The target is Immunity protein 40 domain-containing protein, from Bacteroidales.

Target sequence: MKKNDIISIIQDNDISEYYSLKHLGIEGYAFPDHEALKIVQLCKLLLIPILGGDVYSLNDSIIEGLDDNWYYDRTPSESYYNYVQNSCNKSESYIRTYKNHFCDRTLFSLVIED

Starting minibinder sequence: MYKTIDELLDFLKKDEGMSDESLQKVRDMYEEAGGTQEVFDAIHNFIMNALRLSGGKGFPLITLRAKIKRKFLNR

This is the structural model for those sequences.
């Protein structure tokens, strides 16, 4: 059975800027807004729902978690196609409108449906 | 170290500065997954481990949420 993961999306597509979260004890990656938005679009095309994500700051090469995040839960009547669209659109909207005036750069992790 | 969800949330608020919004998300995941000791232990151990490994510089709340849903709600 085919499984979805962020590593495959990074390797198979034009994702050139990503940051490991391993130093925080987290298995995975975070992305600047433009790369995260590419991944959201790829998820829509590949029919992969995005469950949500966490926000990180990048200041002087130091990555720290912020107390900001988002998620989208499937409603009982929601078709799979609509679930993909709505969850990905929630992620896109959050990333495009996120504001933080206290860090050099903001990074976003994405938790996808496996 | 902590024995109840209220004790854990109090610690997260006072010592880690977690927002009320995020505290509610932790409480919601606990209750939605059944509010049992097993659910509490999983949440507690994940959070305390993440804080230890990160040196208090963050933990991935939505990653935790996904793990809890997969384990206890058969996602």
């Amino acid at each position: 059975m085919k499984k979805n993961d962020i590593i495959s999306i990074i390797q198979d597509n034009d994702i050139s800027e990503y940051y490991s979260l391993k130093h925080l004890g987290i298995e995975g990656y975070a992305f600047p807004d433009h790369e995260a938005l590419k991944i959201v679009q790829l998820c829509k095309l590949l029919l992969i729902p995005i469950l949500g994500g966490d926000v990180y700051s990048l200041n002087d090469s130091i990555i720290e978690g912020l107390d900001d995040n988002w998620y989208y839960d499937r409603t009982p009547s929601e078709s799979y196609y609509n679930y993909v669209q709505n969850s990905c659109n929630k992620s896109e909207s959050y990333i495009r409108t996120y504001k933080n005036h206290f860090c050099d750069r903001t990074l976003f992790s994405l938790v996808i449906e496996d | 170290m902590y024995k109840t969800i209220d004790e854990l949330l109090d610690f997260l608020k006072k010592d880690e500065g977690m927002s009320d919004e995020s505290l509610q998300k932790v409480r919601d995941m606990y209750e939605e997954a059944g509010g049992t000791q097993e659910v509490f232990d999983a949440i507690h151990n994940f959070i305390m481990n993440a804080l230890r490994l990160s040196g208090g510089k963050g933990f991935p709340l939505i990653t935790l949420r996904a793990k809890i849903k997969r384990k206890f709600l058969n996602r």

All structures and outcomes described here are computed predictions, not experimental measurements.

The first step is R75K. The binder's R75, at the very end of its chain, forms a salt bridge with the target's E113. Would the variant be predicted to bind less well than the starting design, our incumbent? No, about as well, so the incumbent stays. Lysine keeps the positive charge but finds no lasting partner on the target, which suggests that this terminal salt bridge contributes little.

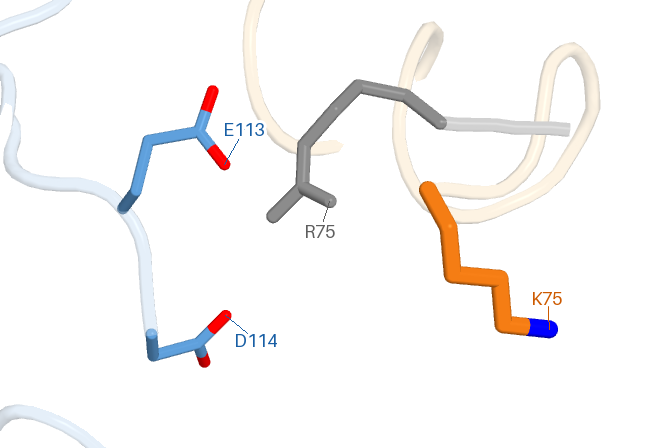
R75K beside target E113 and D114, with the old side chain in gray, the new one in orange and target residues in blue. Dashes in these pictures mark polar contacts in a single prediction; some don't hold up in repeat predictions, and the text doesn't count them.

The next step pairs S22K with K57N. In the binder's second helix, S22 hydrogen-bonds to target D67, while loop residue K57 rests against target E64 and makes a backbone hydrogen bond with target G65. Would you keep this variant or drop it? Either way, predicted binding hardly shifts, and the incumbent remains. K22 forms a salt bridge with D67, but N57 only grazes its partners. Binder T63 gains a hydrogen bond to target D54, while binder S19 and K25 lose theirs to target D67 and N69, respectively. The gains and losses may cancel.

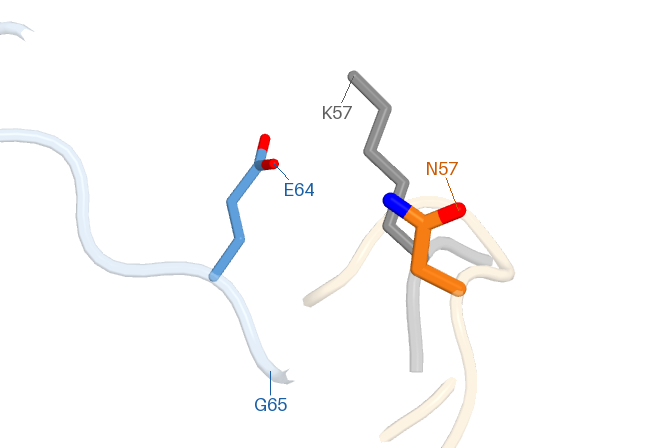
K57N near target E64 and G65, with the old binder laid onto the new pose.

R75H again replaces the arginine that pairs with target E113. If adopted, would it be worth keeping? Not especially; predicted binding barely changes, and the edit is set aside. Histidine, shorter and mostly uncharged, makes no stable contact with the target, another sign that the salt bridge is dispensable.

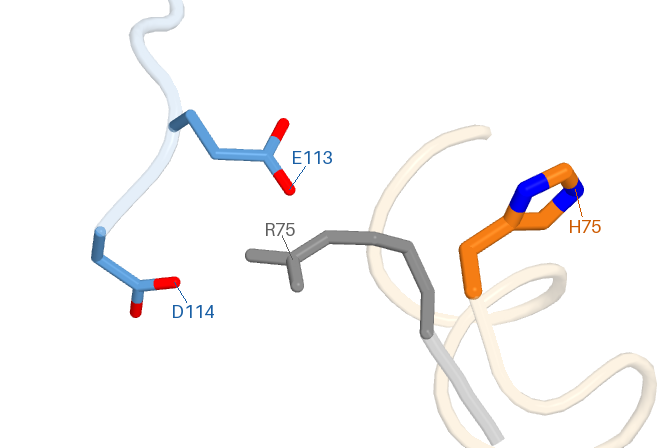
R75H with target E113 and D114.

R75E reverses the charge of the same binder residue, the partner of target E113. Does binding get worse or better? Most likely neither, according to the prediction, so the incumbent holds. The glutamate only brushes E113. A chain end can probably move away from a like charge, which would fit the indifference to all three replacements.

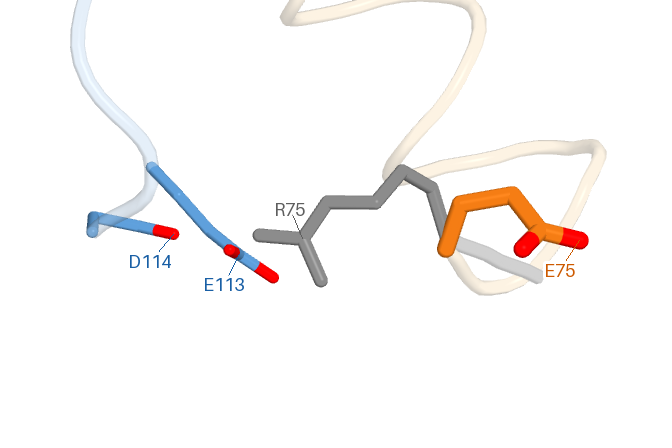
R75E alongside target E113 and D114.

S19E and K57I change two binder loop residues. S19 hydrogen-bonds to target D67 through both backbone and side chain, and K57 contacts target E64 and G65. Would the pair be expected to raise or lower binding? Lower it, most likely, and neither edit is kept. E19 scarcely reaches D67, and I57 retains only a faint contact with G65. Binder K25 also leaves target Y71, although binder T63 bonds to target D54. Repulsion between E19 and D67 is a plausible cause, but its effect cannot be separated from that of K57I.

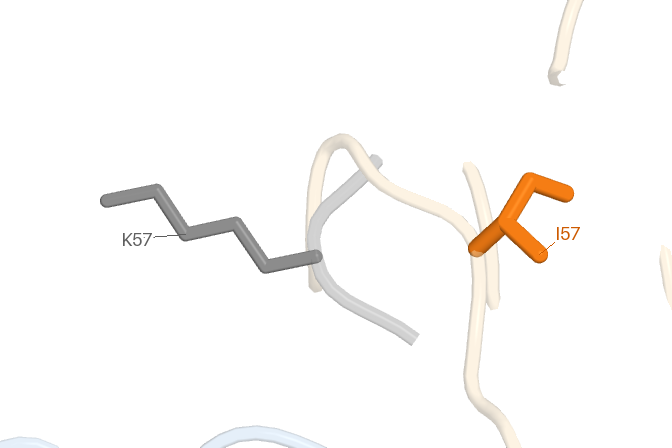
K57I, with the old binder laid onto the new pose and no target residue close enough to be drawn.

K57R and P60K both fall in the loop before the binder's fourth helix, where K57 meets target E64 and G65 and P60 sits against target I26. What is the expected outcome? Probably greatly diminished binding, so the incumbent stays. The variant cannot be placed reliably on the target, leaving its contacts unknown. Exchanging a rigid, nonpolar proline for a flexible, charged lysine next to I26 looks the harsher change, though this step does not isolate it.

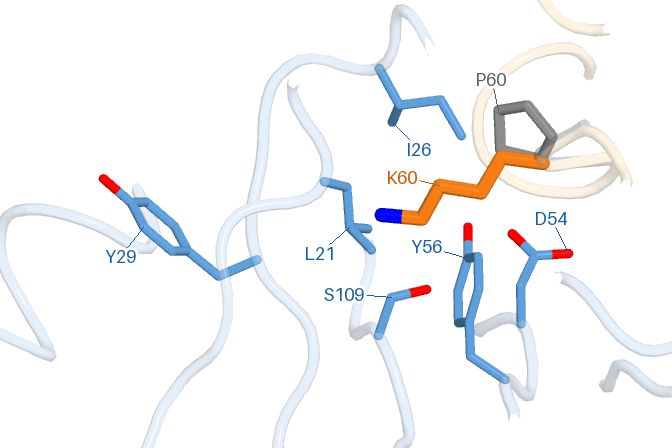
P60K among target L21, I26, Y29, D54, Y56 and S109.

S22H comes with S54V. Binder S22 hydrogen-bonds to target D67, and binder S54, in the third helix, leans on target L24. Would this variant be predicted to bind less well than the incumbent? Yes, less well, and it is dropped. V54 still touches L24, while H22 lies against D67 without a hydrogen bond. Binder S19 loses its bonds to D67 and binder K25 its contact with target Y71. New hydrogen bonds from binder G58 to target D67 and binder T63 to target D54 apparently fail to compensate, and either edit could be responsible.

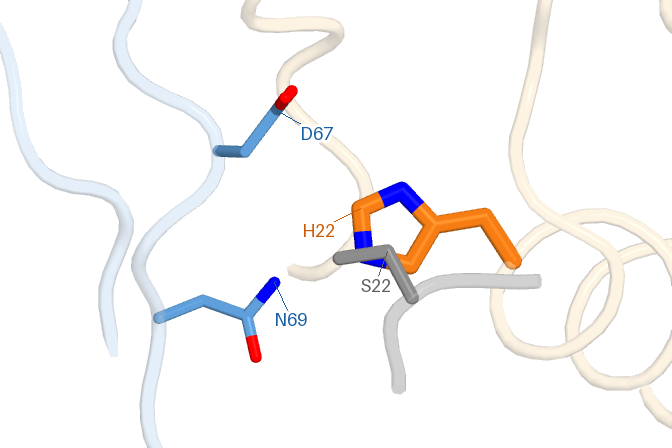
S22H next to target D67 and N69.

I62H alters the binder's fourth helix. I62 nestles against the target's strands at G52, G53, D54, N69, W70, Y71 and V111, and its backbone hydrogen-bonds to D54. Would you keep the variant or drop it? Drop it; predicted binding suffers badly. No dependable bound arrangement emerges. A flat, polar ring is probably a poor match for a site that closely surrounds a branched hydrocarbon side chain.

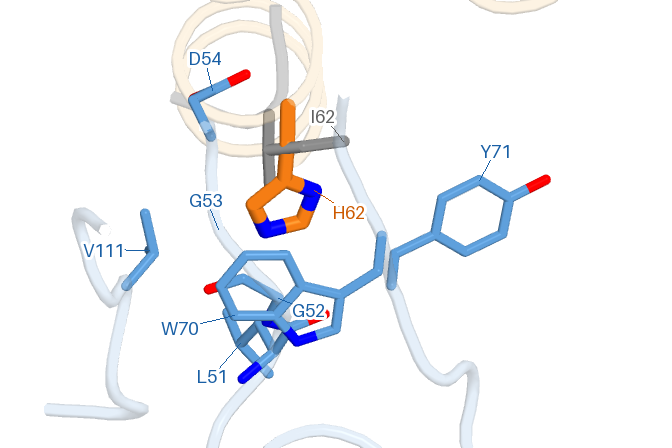
I62H amid target L51, G52, G53, D54, W70, Y71 and V111.

M18Q and P60T edit two binder loops, where M18 just grazes target D67 and P60 rests on target I26. Would the pair be worth keeping? No, predicted binding declines steeply. The modelled complex is too uncertain to read contacts from. Losing proline may loosen one loop, and losing methionine may disturb the binder's own packing, but this step alone cannot divide the blame.

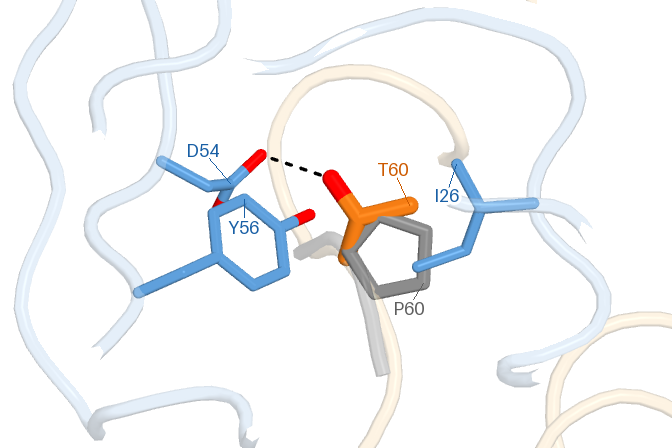
P60T, one of the paired edits, with target I26, D54 and Y56.

I62L swaps the binder isoleucine lying across the target's strands for its isomer. Does binding get worse or better? Far worse, the prediction says, so I62 stays. Leucine keeps the backbone bond to target D54 and still touches G52, G53, Y71 and V111, but no longer fits against the target's D54, N69 and W70. Binder S19 also loses its backbone bond to target D67, and binder K25 its contact with Y71. Taken with I62H, this suggests that the site needs a particular shape as well as a nonpolar side chain.

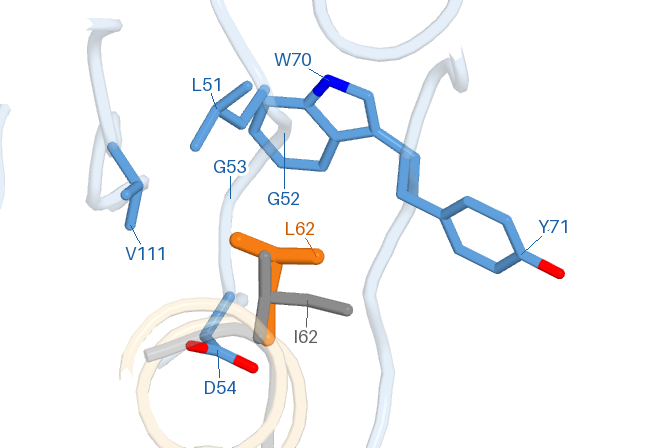
I62L surrounded by target L51, G52, G53, D54, W70, Y71 and V111.

Now P60T comes alone, replacing the binder proline that lies against target I26. Would it be expected to raise or lower binding? Lower it, most likely, and proline is retained. Threonine still touches I26, but binder I62 loses contact with target W70. Proline's rigid ring may help position the neighbouring helix, which fits the setbacks whenever it is replaced. The decline is smaller than with M18Q included, so that edit probably adds harm of its own.

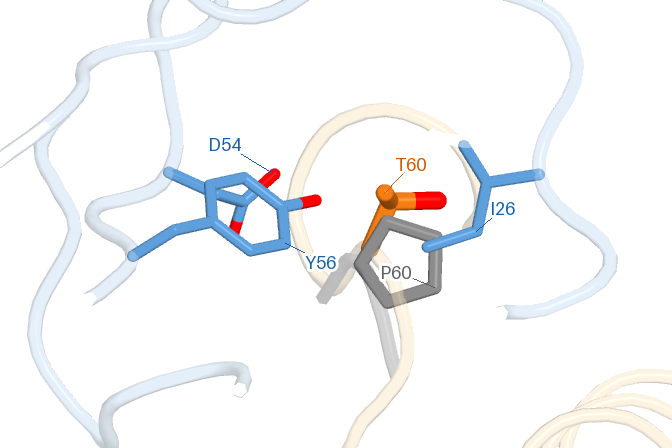
The single edit P60T near target I26, D54 and Y56.

F59V is paired with R70K. Binder loop residue F59 has no lasting target contact, and R70, in the fourth helix, only skims target L51, I112 and D114. What is the expected outcome? Probably improved binding, and this variant becomes the incumbent. K70 forms a salt bridge with D114, V59 lightly touches target D54, and binder T63 hydrogen-bonds to D54, while binder L53 leaves target G25. The salt bridge is a plausible contributor, though neither edit is tested alone. The T63 bond is no guarantee, since it also appears in discarded variants.

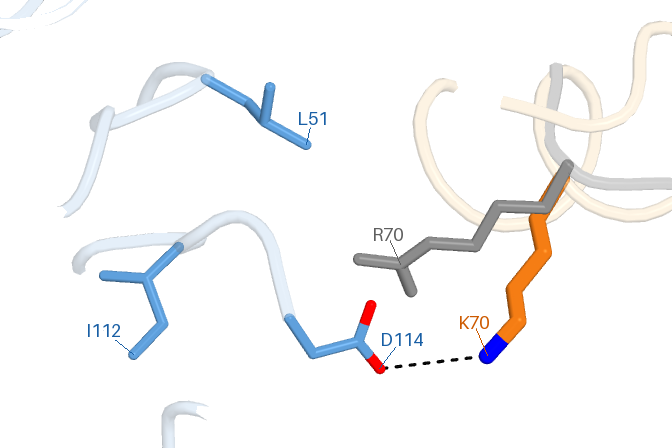
R70K facing target L51, I112 and D114.

R65F replaces an arginine in the binder's fourth helix that lies against target Y71 and forms a salt bridge with target D73. Would the variant be predicted to bind less well than the new incumbent? Yes, far less well, so R65 stays. Although phenylalanine could in principle stack with tyrosine, it holds no target contact here, and the backbone bond between binder K57 and target G65 also disappears. Arginine's reach and charge probably let it serve both partners as a neutral ring cannot.

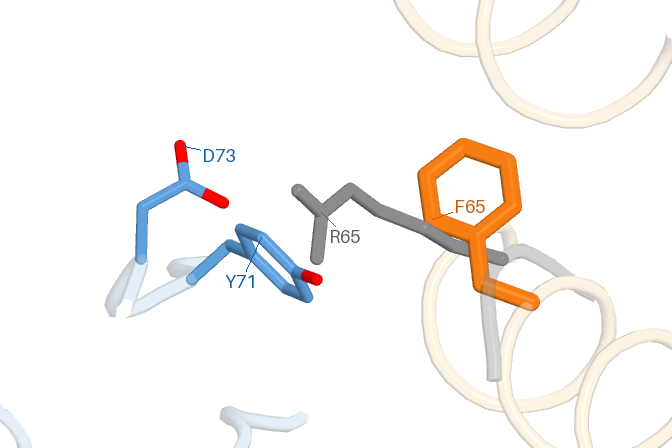
R65F opposite target Y71 and D73.

K57E comes with L61P. Binder K57 contacts target E64 and G65, and L61, at the start of the fourth helix, hydrogen-bonds through its backbone to target D54. Would you keep this variant or drop it? Drop it; computed binding falls sharply. There is no trustworthy model of the complex, but chemistry casts suspicion on both edits. Glutamate brings a negative charge near E64, and proline lacks the backbone hydrogen needed to donate a bond to D54.

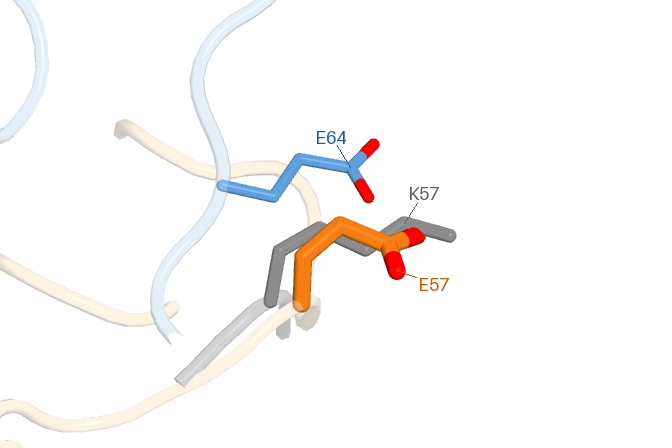
K57E beside target E64.

A50V enlarges a residue in the binder's third helix that has no regular contact with the target. If adopted, would it be worth keeping? Yes, predicted binding improves, and it joins F59V and R70K in the incumbent. V50 makes only glancing contact with target L24 and I26. The backbone bond to target G65 passes from binder K57 to G58, and binder P60 now meets target D54, while binder I62 and R65 lose their packing against target W70 and Y71, respectively. Valine may subtly reseat the binder beside a nonpolar patch, but these mixed changes do not clearly explain the gain.

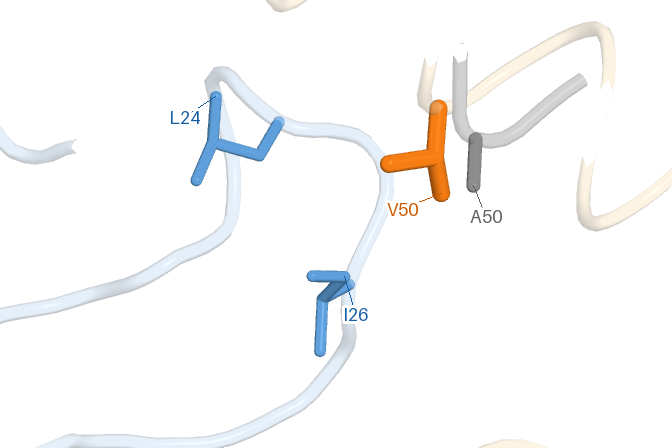
A50V near target L24 and I26.

S22N and K25L sit about a turn apart in the binder's second helix, where S22 hydrogen-bonds to target D67 and K25 to target N69. Does binding get worse or better? Better, most likely, by the prediction, and both edits are carried forward. N22 bonds to N69 as well as to the backbone of D67, while L25 settles against target Y71. Asparagine's amide appears to cover both polar partners while leucine adds nonpolar contact, though the credit belongs to the pair.

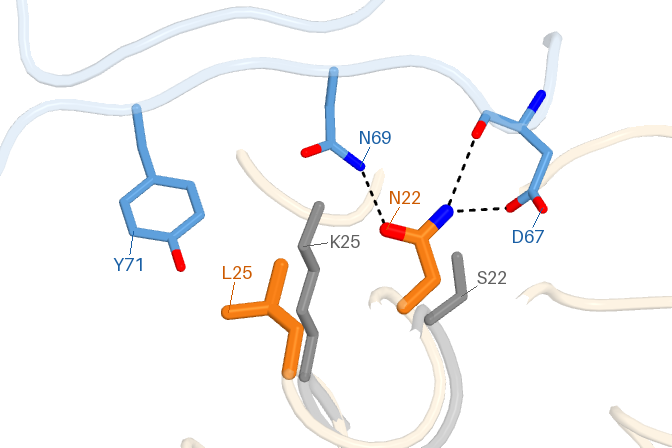
S22N and K25L with target D67, N69 and Y71.

The best design overall carries S22N, K25L, A50V, F59V and R70K. It is predicted to bind far better than the starting design, and its interface is modelled with confidence.

Final sequence: MYKTIDELLDFLKKDEGMSDENLQLVRDMYEEAGGTQEVFDAIHNFIMNVLRLSGGKGVPLITLRAKIKKKFLNR

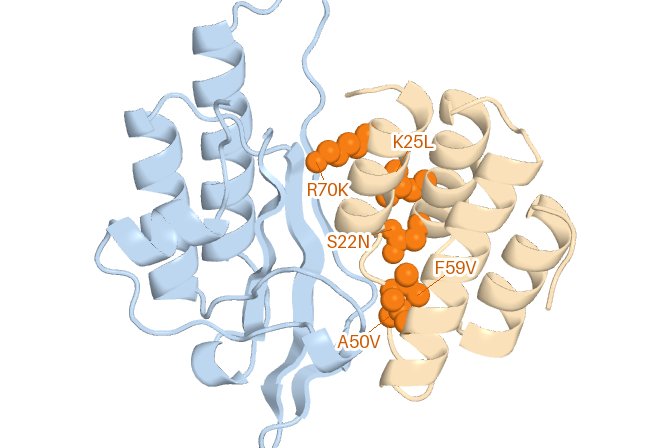
The whole final complex, with the target in pale blue, the binder in pale orange and side chains that differ from the start as orange spheres.

The predictions favor a binder anchored by its fourth helix, with isoleucine at position 62 against the target's strands. Target D54 takes hydrogen bonds from the backbones of binder L61, I62 and T63 and from the T63 side chain, and proline suits binder position 60, next to target I26. Further along, long positive side chains meet the target's acids: binder R65 and K69 pair with D73, and binder K70 with D114.

Around this anchor, the favored design has an amide at binder position 22 for target D67 and N69, leucine at 25 for target Y71, and valine at 50 near target L24 and I26. Its loop touches target E64 through K57 and bonds to target G65 through the G58 backbone. Binder V59 and K70 are supported only as a pair, as are N22 and L25.

The predictions argue against replacing binder I62, even with leucine, giving up P60, or trading R65 for phenylalanine. Proline at binder position 61 and acidic residues at 19 or 57 are also suspect, though tested only alongside other edits. Binder position 75 tolerates every replacement tried and gains from none.